The target is Class II aldolase/adducin-like protein from Clostridia.

Target sequence: MDMDKKDMLERVAKAARRAYMKGFAAGSGGNVSIRIQGQVYISPSGSCLGDLTAEDMIMLEADGFVPPAGGPDYGGRRPSKEAGMHLACYRSRPDILCLFHLHSPYSIAVACRRQEDRGPAMGMPAYTPGYAMRVGRIPVVPYYRPGSRELAEAVSGVICRRDSLLLANHGMVAAGKSPEAVLAAAEEIEENAHLAILLGEQGIPLDEEQTEALFQAGGKV

Starting sequence of the 91-residue minibinder: SELDAESRASALAYIREIERRDENPDGPEGPYIGSFFVAANLAFRLDDYDRMLRFAERMRERKYSGSQPEEYDRLRADLEELLAEARRRQQ

The predicted pose of the binder on its target:
């Protein structure tokens, strides 16, 4: 194994373990991937992110292909059943190098709210400048069965112009150029979601003009 | 941001695949409406505005028959943002 590749796989595994320790995943929920030298590596099906190691990461077929069913020779381990979603995102955004899909509880709670309870800018309003600048506007993708082609299509369409999103009744997706940047985005999303749930109708979010200015300052849409 | 050569080749390969599938749009491999949006965005990133506009047109021509109309409304709004950005770049 190339030393640079091993280092990048260790970094994504470490970031995944940190996400688990922060409560952004439980049990075998969530999956992470990284693209190294044109090749995508993904966490195994049924794996716990809290135990993930560089050696657990499974190389997918050439960029832009759905991984083979049944997984080849990783000790009987198979790629995450959501590998299609990850590959679709990398295809729609050739500039991203890392993607986390997490089941963090406050993000799920926001994503479980009625459509009319969400702000007009989609998923949740921005309560802090850091969230607005680092994450940007995030939509909520309607519920589709985990692992389905429909979910992959919907997520990839959003990722075309966003780096992050919420999945109704399911979780979040955060993408970026490094495991550390993606984890930081996930932290901002979960913290803002926590504030949204905690404050409810009593919260005073940033207004639309303030939010738009921060999106632009952070290079978000 | 600017794509490297490998990323540009990957984007073009996807674009060509969607064009191939669109030769038989009502067949089993016919592109989903979201695939046209992805292809339009990739064409935009390649500065291929002719292809971008053709994919945008194809996306608008596809009849929506799914159960998630809010998703397609958001996708169409995102398409309009892409087109507006493209017009600004060509000025």
């Amino acid at each position: 194994m190339d030393m640079d590749k091993k280092d990048m796989l260790e970094r994504v595994a470490k970031a995944a373990r940190r996400a688990y320790m922060k409560g952004f995943a439980a049990g075998s929920g969530g999956n992470v991937s990284i693209r190294i030298q044109g090749q995508v590596y993904i966490s195994p099906s049924g794996s716990c992110l809290g135990d993930l190691t560089a050696e657990d990461m499974i190389m997918l077929e050439a960029d832009g292909f759905v991984p083979p069913a049944g997984g080849p020779d990783y000790g009987g381990r198979r790629p995450s059943k959501e590998a299609g979603m990850h590959l679709a995102c990398y295809r729609s955004r050739p500039d991203i190098l890392c993607l986390f899909h997490l089941h963090s509880p406050y993000s799920i709670a926001v994503a479980c709210r009625r459509q009319e309870d969400r702000g007009p800018a989609m998923g949740m309003p921005a309560y802090t400048p850091g969230y607005a600048m680092r994450v940007g506007r995030i939509p909520v993708v309607p519920y589709y069965r985990p692992g389905s082609r429909e979910l992959a299509e919907a997520v990839s369409g959003v990722i075309c112009r966003r780096d992050s999103l919420l999945l109704a009744n399911h979780g979040m997706v955060a993408a970026g150029k490094s495991p550390e940047a993606v984890l930081a985005a996930a932290e901002e999303i979960e913290e803002n979601a926590h504030l949204a749930i905690l404050l409810g109708e009593q919260g005073i979010p940033l207004d639309e003009e303030q939010t738009e200015a921060l999106f632009q300052a952070g290079g978000k849409v | 941001s600017e794509l490297d050569a490998e990323s540009r080749a990957s984007a073009l390969a996807y674009i060509r695949e969607i064009e191939r599938r669109d030769e038989n749009p009502d067949g089993p491999e016919g592109p989903y409406i979201g695939s046209f949006f992805v292809a339009a965005n990739l064409a935009f990133r390649l500065d291929d505005y002719d292809r971008m506009l053709r994919f945008a047109e194809r996306m608008r021509e596809r009849k929506y028959s799914g159960s998630q109309p809010e998703e397609y409304d958001r996708l169409r709004a995102d398409l309009e943002e892409l087109l507006a950005e493209a017009r600004r770049r060509q000025q």

All structures and binding outcomes described here were computed, and none was measured.

## Round 1: R45D

R45D gave a large predicted loss against the starting design, which remained the running best. In binder helix 2, R45 had formed a salt bridge with target D95 while lying near target R93. The variant could not be placed reliably on the target, possibly because aspartate turned the attraction to D95 into repulsion.

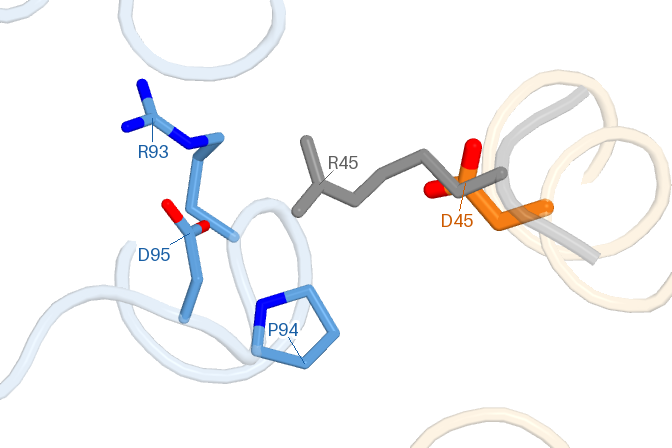
R45D beside target R93, P94 and D95, with the old side chain in gray, the new one in orange and target residues in blue. Each close-up shows one of several predicted models, with close polar atoms joined by dashes; the description keeps to bonds found in a majority of the models.

## Round 2: R74F

R74F, in helix 4, greatly improved predicted binding and was carried forward. The arginine had only grazed target V140, whereas phenylalanine lay against target P139 and V158, a nonpolar surface that probably suited an aromatic ring better than a charge. Nearby, binder L75 gained contact with target G157 and V158, although binder E71 lost its hydrogen bond to target Y144.

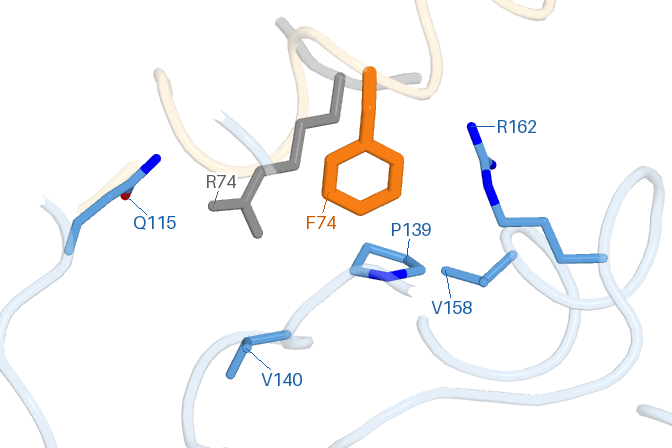
R74F with target P139, V140, V158 and R162.

## Round 3: R45D with F74

R45D, now made alongside F74, was predicted to be severely damaging and was dropped. Binder R45 had only brushed target P94 and D95, and aspartate held no consistent contact. Elsewhere, the salt bridge from binder E85 to target R161 disappeared. Because the arginine contributed little direct contact here, the penalty may have come from placing an acid near target D95.

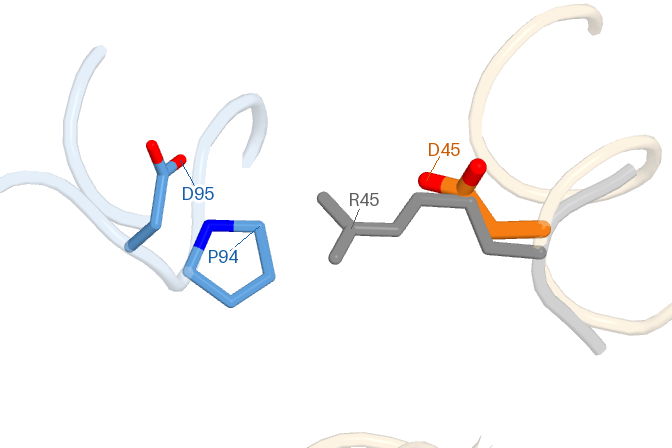
R45D with target P94 and D95.

## Round 4: Y32N/L42S/F74E

Y32N/L42S/F74E was predicted to destabilize the complex greatly, and the running best stood. Binder loop residue Y32 had rested against target R149, E150 and E153, binder L42 had skimmed target R91 and S92, and binder F74 had covered target P139 and V158. No reliable binding arrangement emerged for the variant. A charge on the nonpolar patch was a plausible cause, but the three changes were not separated.

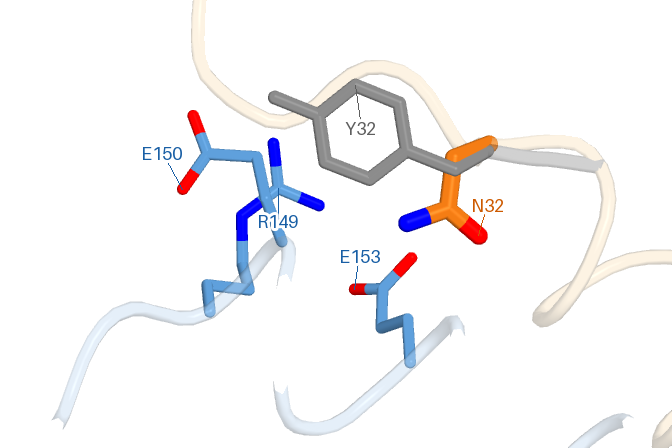
Y32N with target R149, E150 and E153, the variant overlaid on the earlier design's pose.

## Round 5: F37R/Y72Q/E81R

With F37R/Y72Q/E81R, predicted binding was sharply reduced, and the set was discarded. Binder F37 had contacted target G157, C160 and R161, binder Y72 had met target A154, and binder E81 had lightly touched R161. The variant's position on the target was uncertain. Removing aromatic surface and adding positive charges near target R161 could both have contributed.

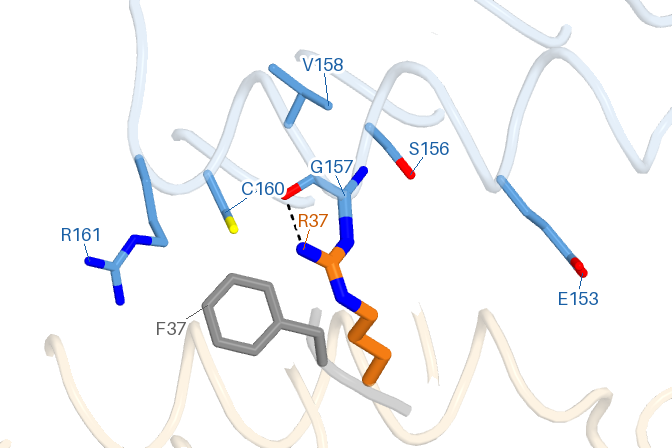
F37R with target G157, C160, R161 and neighboring residues.

## Round 6: N41F

N41F, in helix 2, was expected to hurt substantially and was not kept. Asparagine had sat against target C160, but phenylalanine found no steady partner. The binder shifted, separating its L3 from target P94 and its E85 from target R161. The ring may have been too bulky for the site.

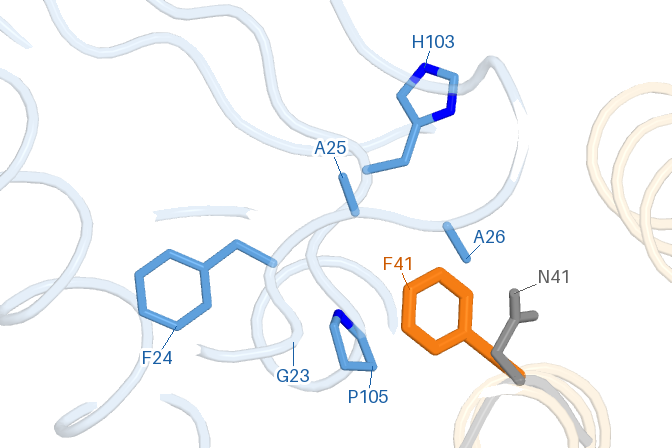
N41F with target F24, A25, H103 and P105, the old binder overlaid on the new pose.

## Round 7: N41D

N41D produced a large predicted loss, so asparagine was retained. The contact with target C160 could not be assessed because the variant had no dependable placement. Aspartate is about the size of asparagine, which suggested that charge or the loss of the amide's hydrogen-bond donor was responsible.

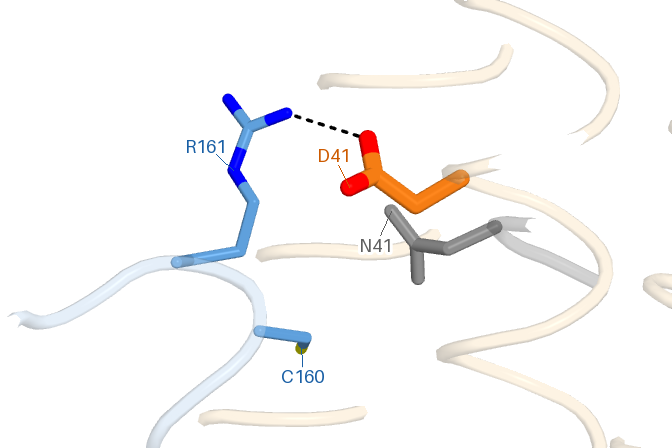
N41D with target C160 and R161.

## Round 8: G34A

G34A was predicted to be advantageous and joined the running best. In helix 2, glycine had made glancing contact with target E153 and G157, and alanine did likewise with E153 and A154. Binder L42 and Y72 gained contact with target R91 and P142, respectively, while binder L75 lost its packing. These exchanges did not clearly explain the result, though alanine's greater helix preference may have helped.

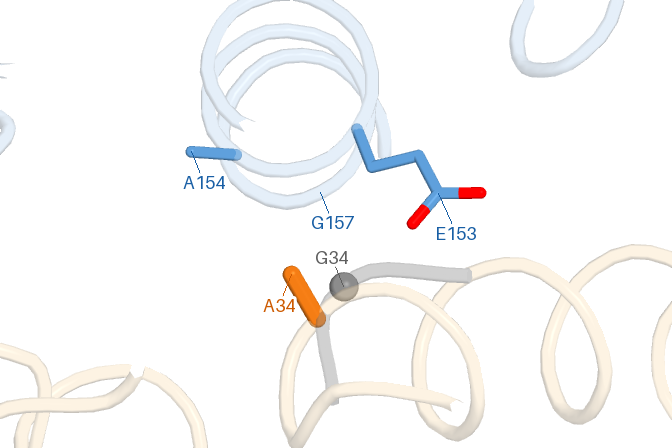
G34A with target E153, A154 and G157.

## Round 9: Y32N/Q68R/D78Q

Y32N/Q68R/D78Q reduced predicted binding and was set aside. In helix 4, binder D78 had contacted target R161 and formed a salt bridge with target R162, whereas neutral glutamine only grazed target P120 and V158. The binder moved, its position 32 switched hydrogen-bond partner from target E150 to E153, and its loop position 68 lost a faint contact with target Y144. The missing salt bridge may have mattered, but D78Q was not tested alone.

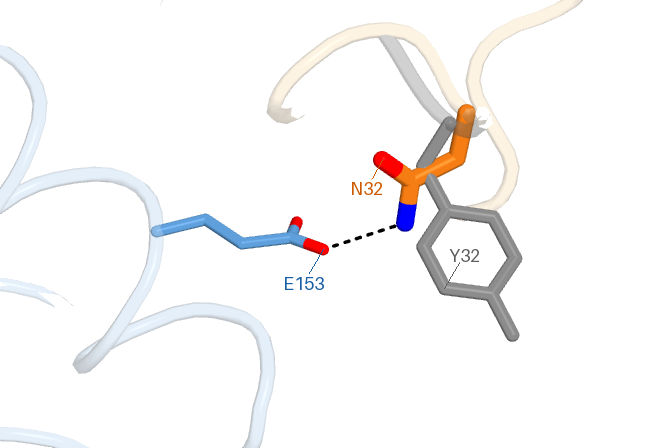
Y32N with target E153, the old binder overlaid on the new pose.

## Round 10: R45M/E81Q

R45M/E81Q was predicted to be tolerated, with no clear gain, and the running best was retained. Methionine preserved the arginine's packing against target P94 without placing a positive charge near target R93. Binder position 81 stayed marginally in touch with target R161. Together with the R45D results, this suggested that position 45 could do without a positive charge but did not accommodate a short acidic side chain.

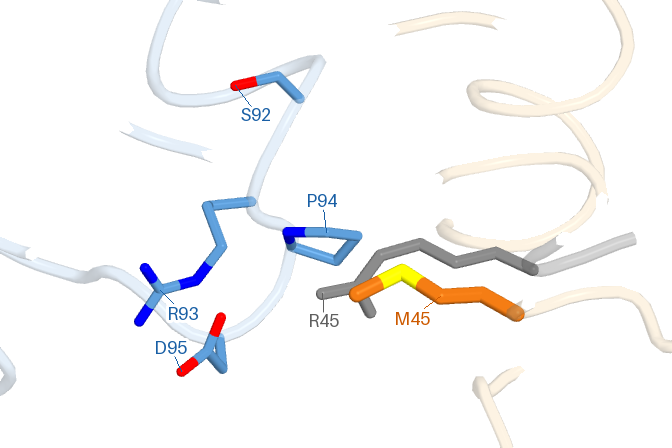
R45M with target S92, R93, P94 and D95.

## Round 11: L42Y

L42Y left predicted binding essentially unchanged and was not adopted. Like leucine, tyrosine at this helix 2 position lay against target R91 and S92, and it added a hydrogen bond to the R91 backbone. That bond may only have repaid the cost of removing water from the polar groups.

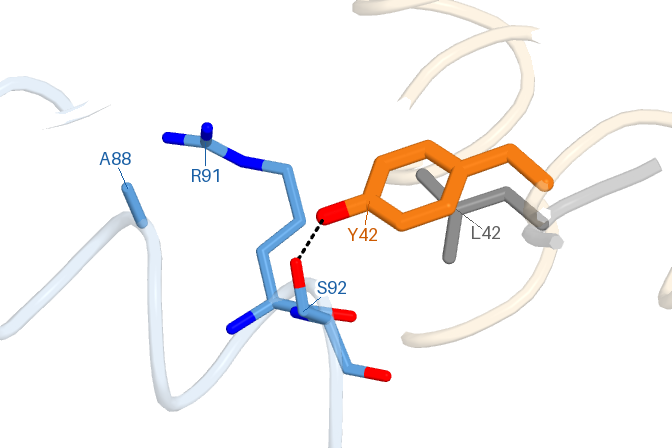
L42Y with target A88, R91 and S92.

## Round 12: F37K/E71Y

F37K/E71Y brought a predicted gain and became the running best. In helix 4, binder E71 had scarcely reached target P142, whereas tyrosine packed against target V141, P142 and A154 and hydrogen-bonded to the A154 backbone. Binder K37 kept the phenylalanine's contact with target C160, lost that with R161 and bonded to the G157 backbone. Binder N41 also gained a hydrogen bond to the target C160 backbone. Either the added packing or the new bonds could have helped, and neither change was isolated.

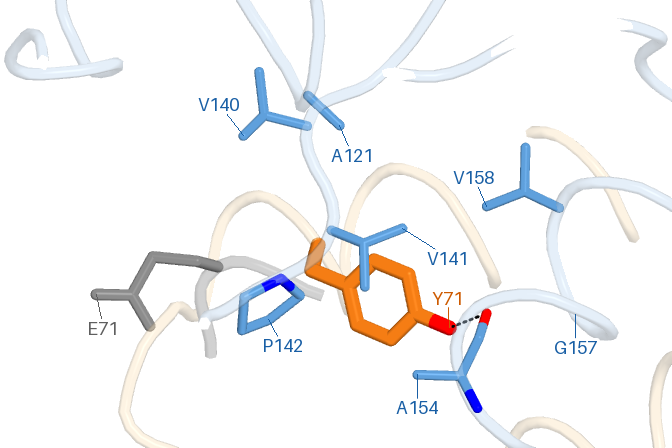
E71Y with target V141, P142, A154 and neighboring residues.

## Round 13: K37F/L75I/A77P

K37F/L75I/A77P was predicted to stabilize the complex, and all three changes were carried forward. The restored binder F37 lay against target G157 in place of the lysine's hydrogen bond. In helix 4, I75 contacted target V158 where leucine had met G157, and P77 reached target P120 where alanine had had no steady partner. The binder shifted, gaining a hydrogen bond from its S67 to target E150 and losing a salt bridge from its R21 to target E153. Broader nonpolar contact along helix 4 was a possible explanation, although no single change could be credited.

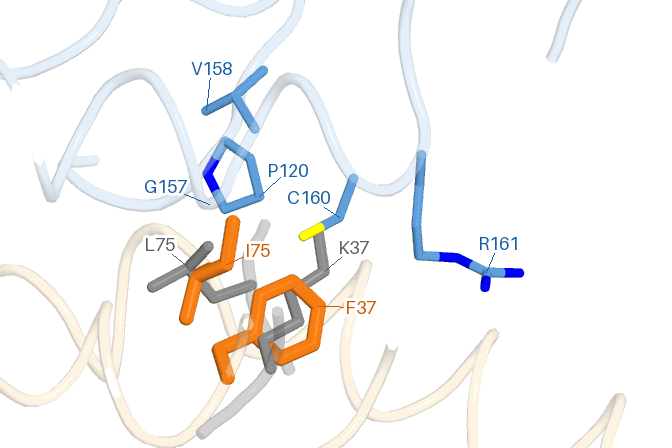
K37F and L75I with target P120, G157, V158, C160 and R161.

## Round 14: L82S

Predicted binding was about the same with L82S, so leucine was kept. Serine replaced packing against target R161 with a hydrogen bond to it, and binder D78 and E81 also closed in on that arginine. Arginine offers both a nonpolar stem and a polar tip, which may explain why either side chain fitted this helix 4 site.

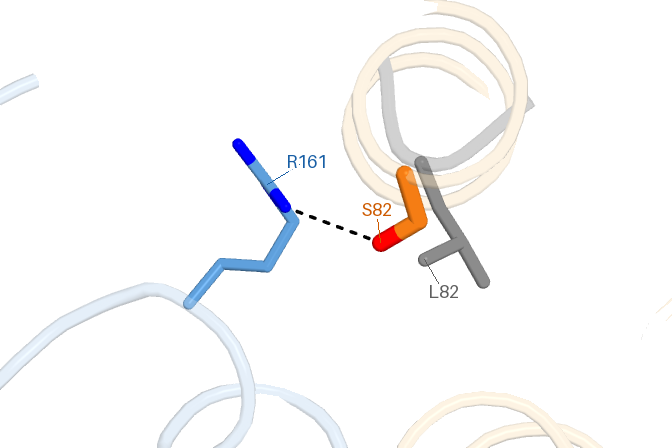
L82S with target R161.

## Round 15: F74Y

F74Y was predicted to be tolerated but offered no clear advantage, and the running best stood. Phenylalanine had covered target P139, V140, V141, P142 and V158. Tyrosine kept contact with V140, P142 and V158 and hydrogen-bonded to the V140 backbone, perhaps offsetting its narrower packing.

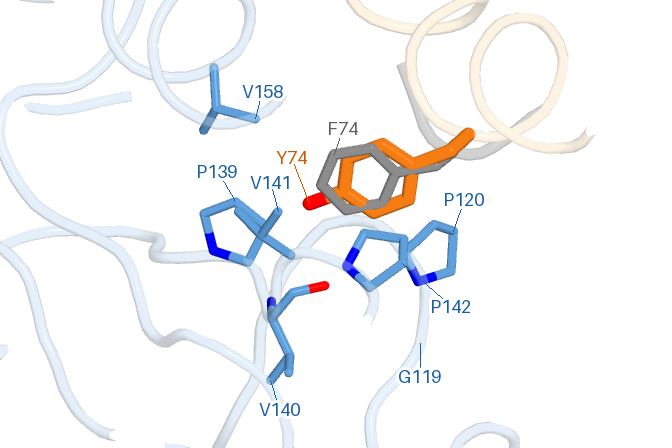
F74Y with target P139, V140, V141, P142 and V158.

## Final design and target preferences

The best design overall came from round 13. It carried G34A/E71Y/R74F/L75I/A77P and showed a large predicted gain over the start, with a confidently modelled interface.

Final sequence: SELDAESRASALAYIREIERRDENPDGPEGPYIASFFVAANLAFRLDDYDRMLRFAERMRERKYSGSQPEYYDFIRPDLEELLAEARRRQQ

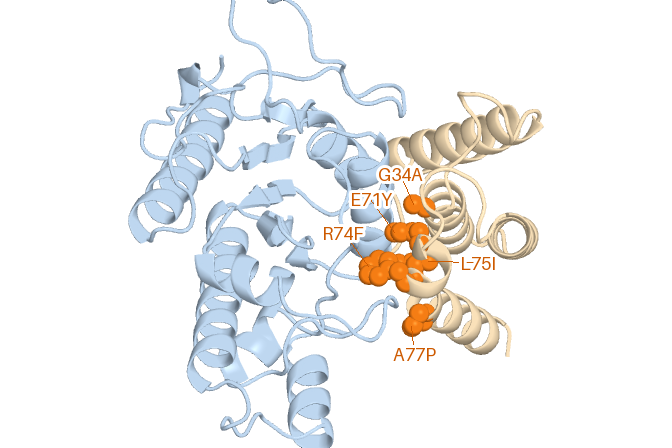
The final complex, with the target in pale blue, the binder in pale orange and side chains that differ from the start as orange spheres.

The predictions most clearly favored an aromatic residue, phenylalanine or tyrosine, at binder position 74, over the nonpolar patch formed by target P139 to P142 and V158. They also favored alanine over glycine at position 34, beside target E153. Binder Y71, I75 and P77 extended the helix 4 surface across target A154, V158 and P120, although each was supported only in combination.

On helix 2, the predictions favored asparagine at position 41 against target C160, and arginine or methionine at 45 near target P94 and D95. Binder Y32 against target R149, E150 and E153, and binder D78 paired with target R162, appeared worth keeping on the evidence of combined changes. Position 37 held phenylalanine or lysine in improved designs, while 42 accepted leucine or tyrosine and 82 accepted leucine or serine. The predictions argued against aspartate at 41 or 45, phenylalanine at 41 and arginine at 74, and less certainly against glutamate at 74 and added arginines near target R161.